Scientist: The starting design is a 92-residue helical minibinder against a DUF2155 domain-containing protein.

The target sequence is: MIRKLCLGLALLAAPLQAQEATNTGTGAVLRGLDKLTGRAYDIEMRAGETAQFARTEISLQECRYPEGDPAGDAFAFLTVREAGNAEPVFRGWMIASSPALNAMDHQRYDVWVLRCTTS

The starting binder is: GLSEEELEEFVEEKVEEFEEAVKKGDPRKAMKVFGENMGFILMQSEEFGRVFYLELIKALEKTDNPEMRKLIKYIPILYPSYLEQVRRAKAQ

Computed backbone of the complex, before any changes:
């Protein structure tokens, strides 16, 4: 514990408009992989929907893409649940340009985002 | 919930974990520390959440490791989304 937080400085830092700019997509295209069979499937979902993928349920809360990013990167917030488990096997943001960074940790299945949809 | 002092200690601990991941050049660990804690801290306090976020950016700006510096692209994009998720959750 070398550095103390400066709570007072954080409170004095008025809300700045230096926030990132992203837009909300209407949904996302995901890819699911069954590592046992080697088969991959594209899964199109609207934001707010839940879809079945093998023995898992995938819930897409939202998909965002950076405003002004010509590559059209995608950030999808997913919750993945396996049947019979109260806790999700994954909950968080996946990044299309770096899918390994926030990969789902599952012995049989992998899921990641390819892109947001906008219409 | 956590007291203010407990939350401050928690945030300091997680910043140190992030800094260690940056030192080791481990972007998966760094992103995991960010992703597992950003929403939780914001639910407790938006002020502490902002401090956590700024300390992570500061840590990334100090390294010369290009793999770690790539996170400067992602974390500022995701932070406002966590904030909006938390604000929506509190409004329900």
């Amino acid at each position: 514990m070398i550095r103390k937080l400066c709570l007072g400085l954080a409170l004095l830092a008025a809300p700045l408009q230096a926030q990132e700019a992203t837009n909300t997509g209407t949904g996302a295209v995901l890819r699911g992989l069954d590592k046992l069979t080697g088969r991959a499937y594209d899964i199109e979902m609207r934001a707010g929907e839940t879809a079945q993928f093998a023995r898992t349920e995938i819930s897409l809360q939202e998909c965002r893409y950076p405003e002004g990013d010509p590559a059209g990167d995608a950030f999808a917030f997913l919750t993945v649940r396996e049947a019979g488990n109260a806790e999700p096997v994954f909950r968080g943001w996946m990044i299309a340009s770096s899918p390994a960074l926030n990969a789902m940790d599952h012995q049989r299945y992998d899921v990641w985002v390819l892109r947001c949809t906008t219409s | 919930g956590l007291s203010e002092e407990e939350l401050e200690e928690f945030v300091e601990e997680k910043v140190e974990e992030f800094e260690e991941a940056v030192k080791k050049g481990d972007p998966r660990k760094a992103m995991k520390v960010f992703g597992e804690n950003m929403g939780f801290i914001l639910m407790q306090s938006e002020e502490f959440g902002r401090v956590f976020y700024l300390e992570l950016i500061k840590a990334l700006e100090k390294t010369d490791n290009p793999e770690m510096r790539k996170l400067i692209k992602y974390i500022p994009i995701l932070y406002p989304s966590y904030l909006e998720q938390v604000r929506r959750a509190k409004a329900q």

How does it sit?

Colleague: Every structure and binding effect here is computed rather than measured. The binder's fourth helix lies across the target's strands, against Phe75, Phe77, Trp93 and Ile95, with polar links to Glu62 and Arg64. Its second helix meets the target's loop at Ala100 and Leu101, while its first and third touch the target's N-terminal segment.

Scientist: What does Y74V do, in the binder's fourth helix?

Colleague: It is predicted to be deleterious, so the starting design remains the incumbent. Tyr74 rests against the target's Phe75, Ile95, Ser98 and Leu101 and hydrogen-bonds to Ser97 and Ser98. Valine lacks both ring and hydroxyl, which may explain the loss, but the variant cannot be placed reliably, so its contacts are uncertain.

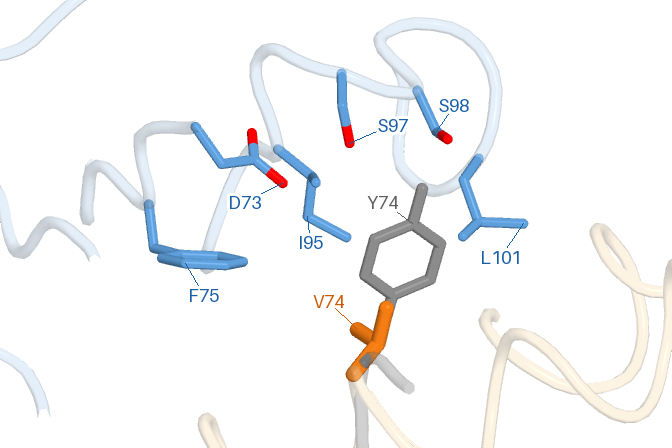
Y74V is shown near target Phe75, Ile95, Ser97, Ser98 and Leu101, with the old side chain gray, the new one orange and target residues blue. Throughout, dashed lines are the polar contacts of just the one model drawn; a bond that most other predictions lack is treated as absent in the text.

Scientist: And P76R, in the same helix?

Colleague: This edit is predicted to be strongly beneficial and is carried forward. Both proline and arginine only graze the target's Glu20, so direct contacts don't explain it. The binder repositions, and its Glu47 loses its packing against target Leu11. Removing proline may let the helix settle differently.

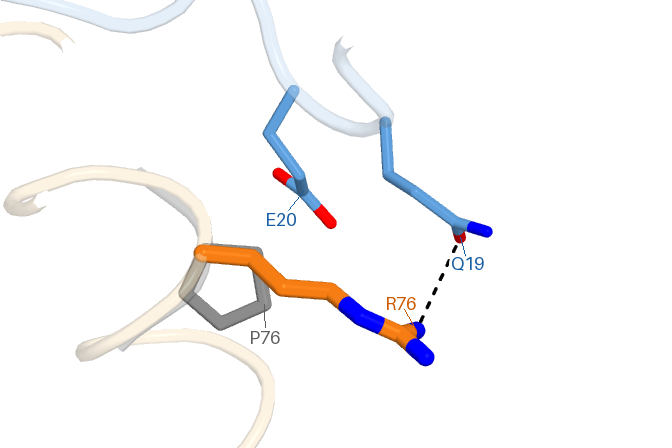
P76R is shown with target Gln19 and Glu20.

Scientist: What about K70R, also in that helix?

Colleague: It is predicted to be neutral, and lysine stays. The edit preserves the positive charge, and neither side chain keeps steady contact with the target.

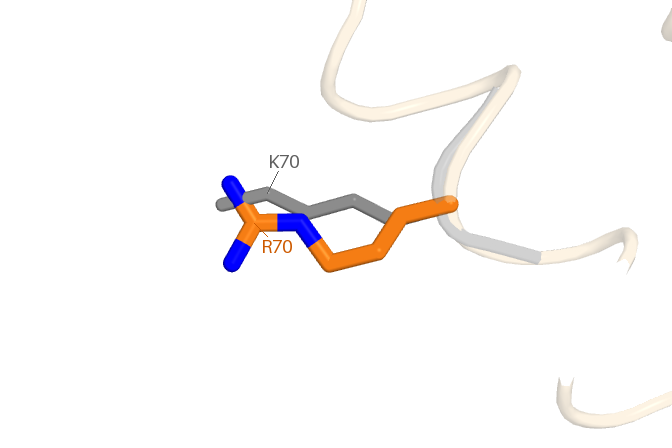
K70R is shown with no target residue near enough to draw.

Scientist: How does I77A, further along the helix, compare with the incumbent?

Colleague: The prediction is deleterious, so isoleucine is retained. Ile77 touches the target's Glu20 and Phe75, whereas alanine reaches only Phe75. Binder Arg76 gains contact with target Ala18, but binder Glu84 loses its salt bridge to target Arg64. A lone methyl group probably covers too little of the ring.

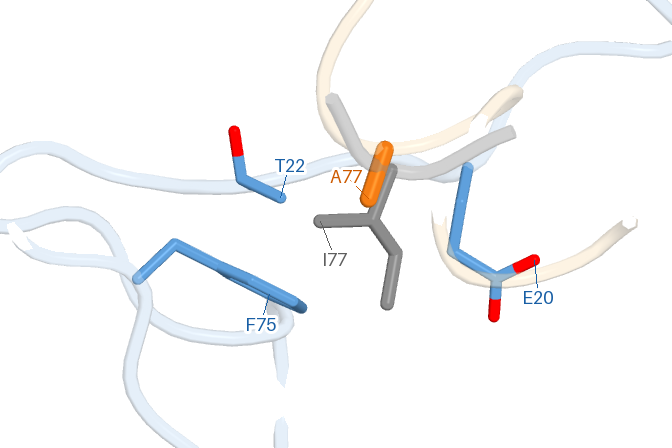
I77A is shown with target Glu20, Thr22 and Phe75.

Scientist: What happens with Q85G, toward the end of that helix?

Colleague: Glycine is predicted to be deleterious and is not kept. In the incumbent, Gln85 hydrogen-bonds to the target's Glu62 and lies against Phe77 and Trp93. Glycine holds none of these contacts, the binder moves, and the salt bridges from its Glu84 and Arg88 disappear. Glutamine seems suited to this mixed polar and aromatic surface.

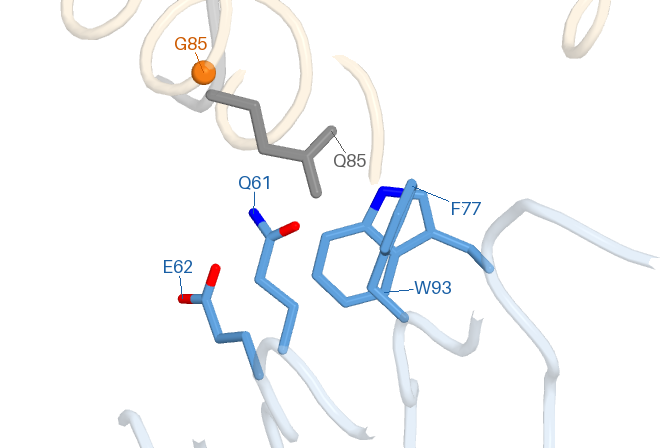
Q85G is shown with target Gln61, Glu62, Phe77 and Trp93.

Scientist: And S81L, one helical turn back?

Colleague: This variant becomes the incumbent, as the edit is predicted to be strongly beneficial. Ser81 hydrogen-bonds to the target's Arg64 and touches Trp93. Leucine gives up the bond and packs against both, plausibly because it is long enough to fill the space between them. As the binder resettles, its Gln85 gains a hydrogen bond to Trp93, and its Glu8 and Glu12 meet target Leu5.

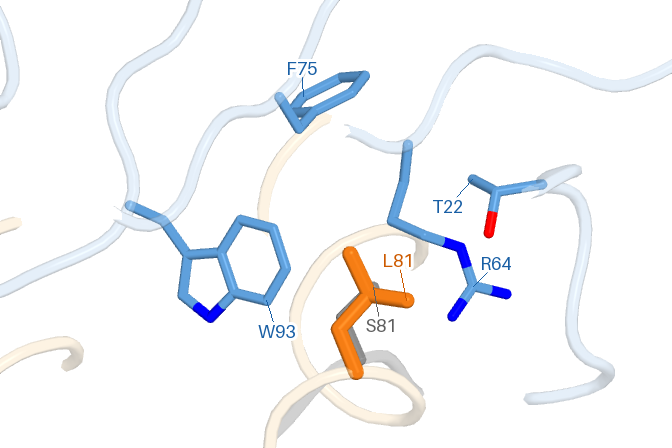
S81L is shown with target Thr22, Arg64, Phe75 and Trp93.

Scientist: In the binder's third helix, what does E47W do?

Colleague: It is predicted to be neutral and is left out. Glu47 only brushes the target's Leu7 and Leu11, and tryptophan finds no lasting partner despite its large nonpolar surface. The first helix's contacts with target Leu5 also lapse, at no apparent cost.

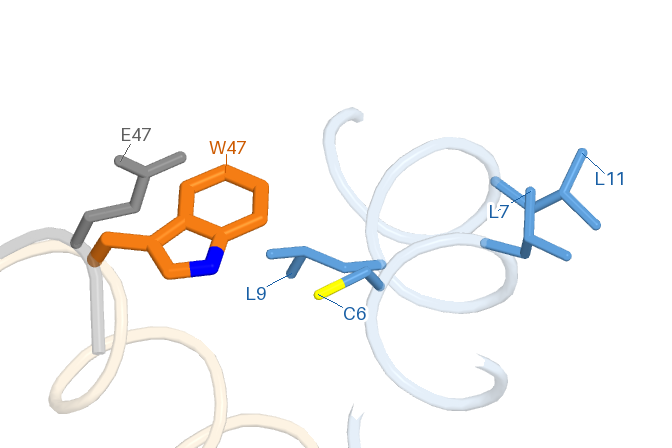
E47W is shown with target Cys6, Leu7, Leu9 and Leu11.

Scientist: And E47R at the same position?

Colleague: Neutral is again the prediction, so glutamate remains. Arginine lies against the target's Leu11, and binder Arg76 gains a salt bridge to target Glu20. Neither yields a net gain, and position 47 appears tolerant of both bulk and reversed charge.

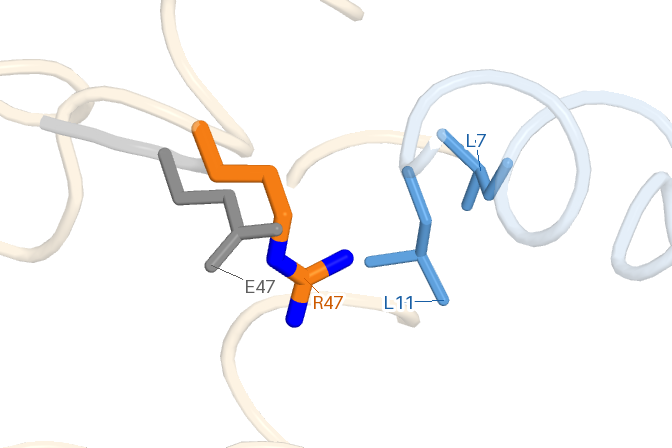
E47R is shown with target Leu7 and Leu11.

Scientist: Back in the fourth helix, how does L78H fare?

Colleague: It is predicted to be strongly deleterious, and leucine stays. Leu78 sits against the target's Phe75 and Trp93. Histidine touches both and adds Ile95, but burying its polar ring in this hydrophobic patch is probably costly. The binder's Tyr74 also loses Phe75, and its Gln85 loses the hydrogen bond to Trp93.

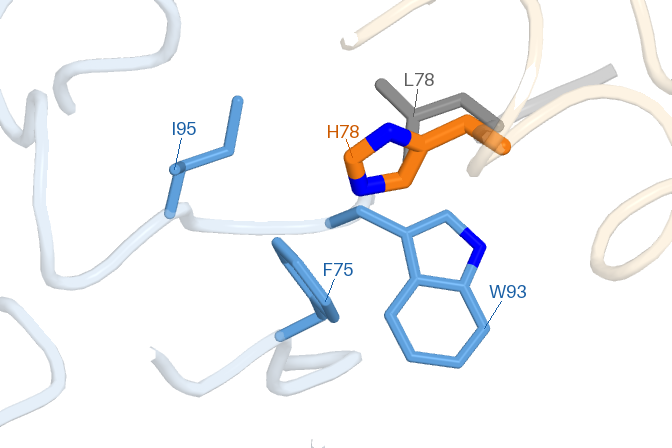
L78H is shown with target Phe75, Trp93 and Ile95.

Scientist: What about E12R, in the binder's first helix?

Colleague: The incumbent stands, since this edit is predicted to be neutral. Glu12 rests on the target's Leu5, while arginine just skims Ile2. Binder Glu8 also leaves Leu5, suggesting that these contacts contribute little.

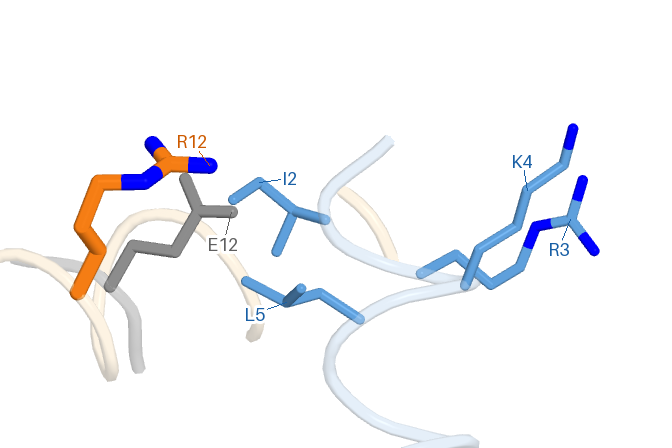
E12R is shown with target Ile2, Arg3, Lys4 and Leu5.

Scientist: And Y53D, in the third helix?

Colleague: That is predicted to be neutral and is not adopted. Tyr53 has only glancing contact with the target's Gln17 and Ala18, and aspartate makes no steady contact. This ring apparently has little interface to lose.

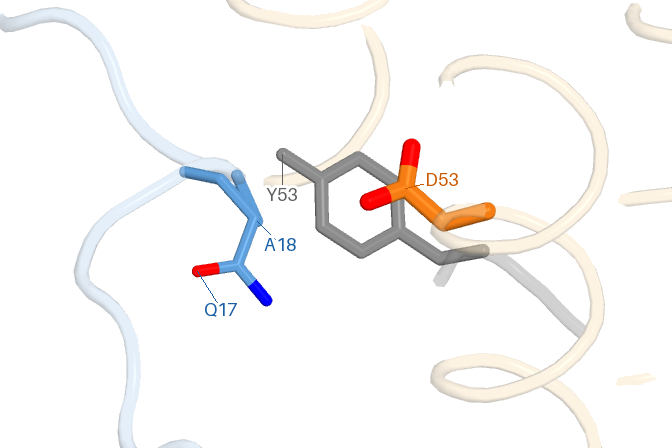
Y53D is shown with target Gln17 and Ala18.

Scientist: What does Q85R do in the fourth helix?

Colleague: Arginine here is predicted to be deleterious, so glutamine is kept. Both pack against the target's Phe77 and Trp93, but arginine trades the hydrogen bond with Trp93 for a salt bridge to Glu62. It also brings positive charge near the target's Arg91. That repulsion and the lost bond may outweigh the new pairing.

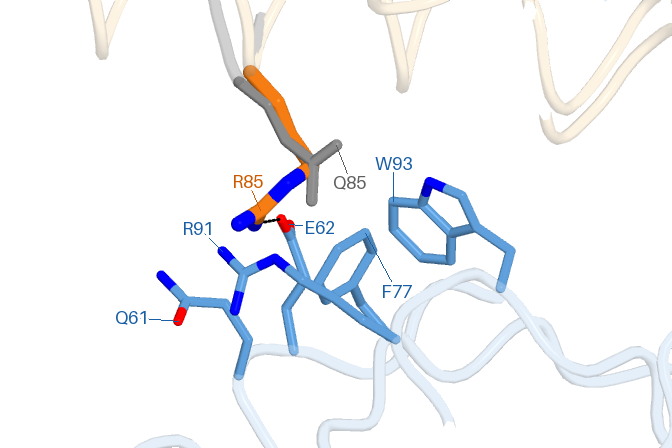
Q85R is shown with target Gln61, Glu62, Phe77, Arg91 and Trp93.

Scientist: How about R50V, in the third helix?

Colleague: Its effect is predicted to be neutral, leaving the incumbent in place. Arg50 hardly reaches the target's Ala10, whereas valine nestles against Leu11. The pairing is chemically reasonable but brings no net gain, and the first helix again lets go of target Leu5.

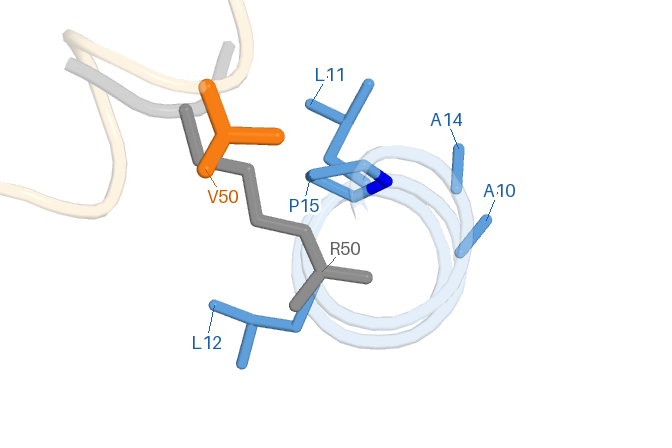
R50V is shown with target Ala10, Leu11, Leu12, Ala14 and Pro15.

Scientist: And I77T, in the fourth helix?

Colleague: Threonine is predicted to be beneficial, and it joins Arg76 and Leu81 in the incumbent. Like isoleucine, it packs against the target's Phe75, and binder Lys73 now meets target Glu20. The contacts only partly explain the gain. A compact, branched side chain with a hydroxyl may suit the border between that ring and the polar residues beside it.

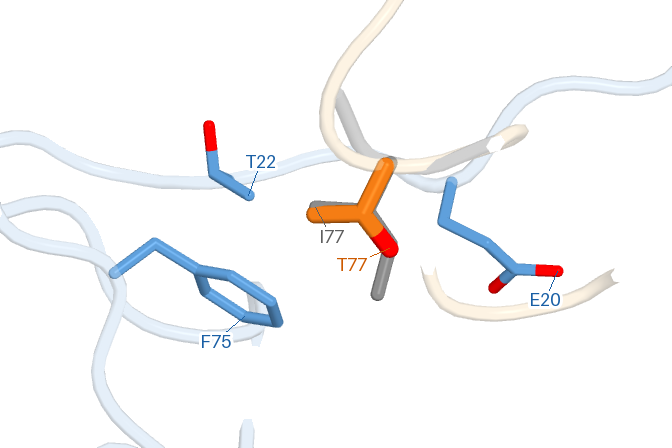
I77T is shown with target Glu20, Thr22 and Phe75.

Scientist: What does L81V do, a turn further on?

Colleague: It is predicted to be strongly deleterious, so Leu81 stays. Valine still touches the target's Arg64 and Trp93, but it is shorter and probably fills the gap less well. Binder Gln85 switches its hydrogen bond from target Trp93 to Glu62 and loses target Phe77. Being hydrophobic seems insufficient here without the reach.

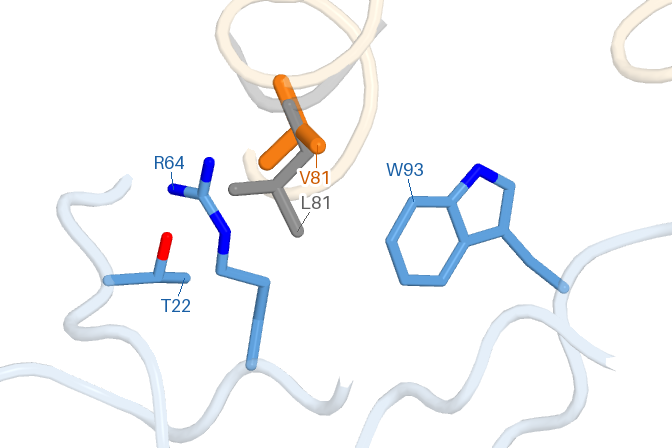
L81V is shown with target Thr22, Arg64 and Trp93.

Scientist: And T77G?

Colleague: Glycine is predicted to be strongly deleterious, and threonine is retained. The contact with target Phe75 vanishes, binder Tyr74 loses that ring too, and binder Lys73 and Arg76 lose their links to target Glu20 and Ala18. A side chain here probably supports its neighbours, and glycine may also loosen the helix.

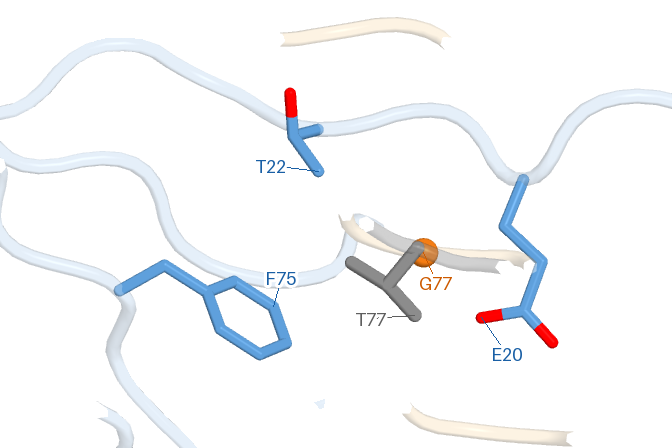
T77G is shown with target Glu20, Thr22 and Phe75.

Scientist: Which design comes out best overall?

Colleague: The one carrying P76R+I77T+S81L, which is predicted to be strongly beneficial relative to the start and has a confidently modelled interface.

Its sequence is: GLSEEELEEFVEEKVEEFEEAVKKGDPRKAMKVFGENMGFILMQSEEFGRVFYLELIKALEKTDNPEMRKLIKYIRTLYPLYLEQVRRAKAQ

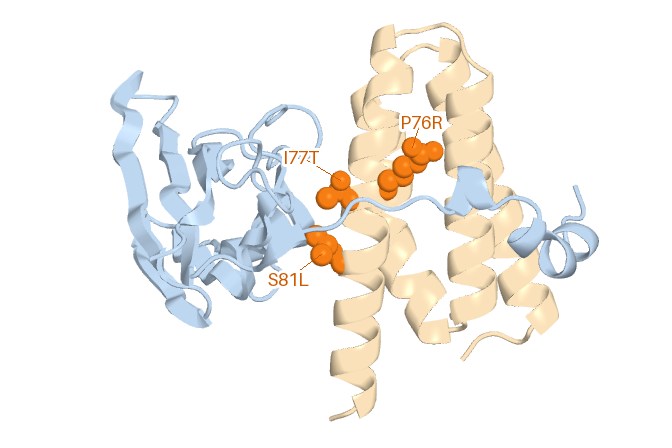
The final complex is shown with the target pale blue, the binder pale orange and the side chains that differ from the start as orange spheres.

Scientist: So what does this target want from a binder?

Colleague: The predictions favor a helix laid across the target's Phe75 and Trp93. On the binder, that means tyrosine at 74 for packing and hydrogen bonds, leucine at 78 for the hydrophobic patch, and leucine at 81 to reach Arg64 and Trp93. They favor threonine at 77, uncharged glutamine at 85, and arginine over proline at 76, where it ends up against the target's Ala18 to Glu20.

In the final model, binder Glu84 and Arg88 pair with target Arg64 and Glu62, and the second helix covers target Leu101, though no edit tests those binder positions. The edits at 12, 47, 50, 53 and 70 make little predicted difference. The predictions argue against valine at 74 or 81, alanine or glycine at 77, a polar ring at 78, and either glycine or arginine at 85.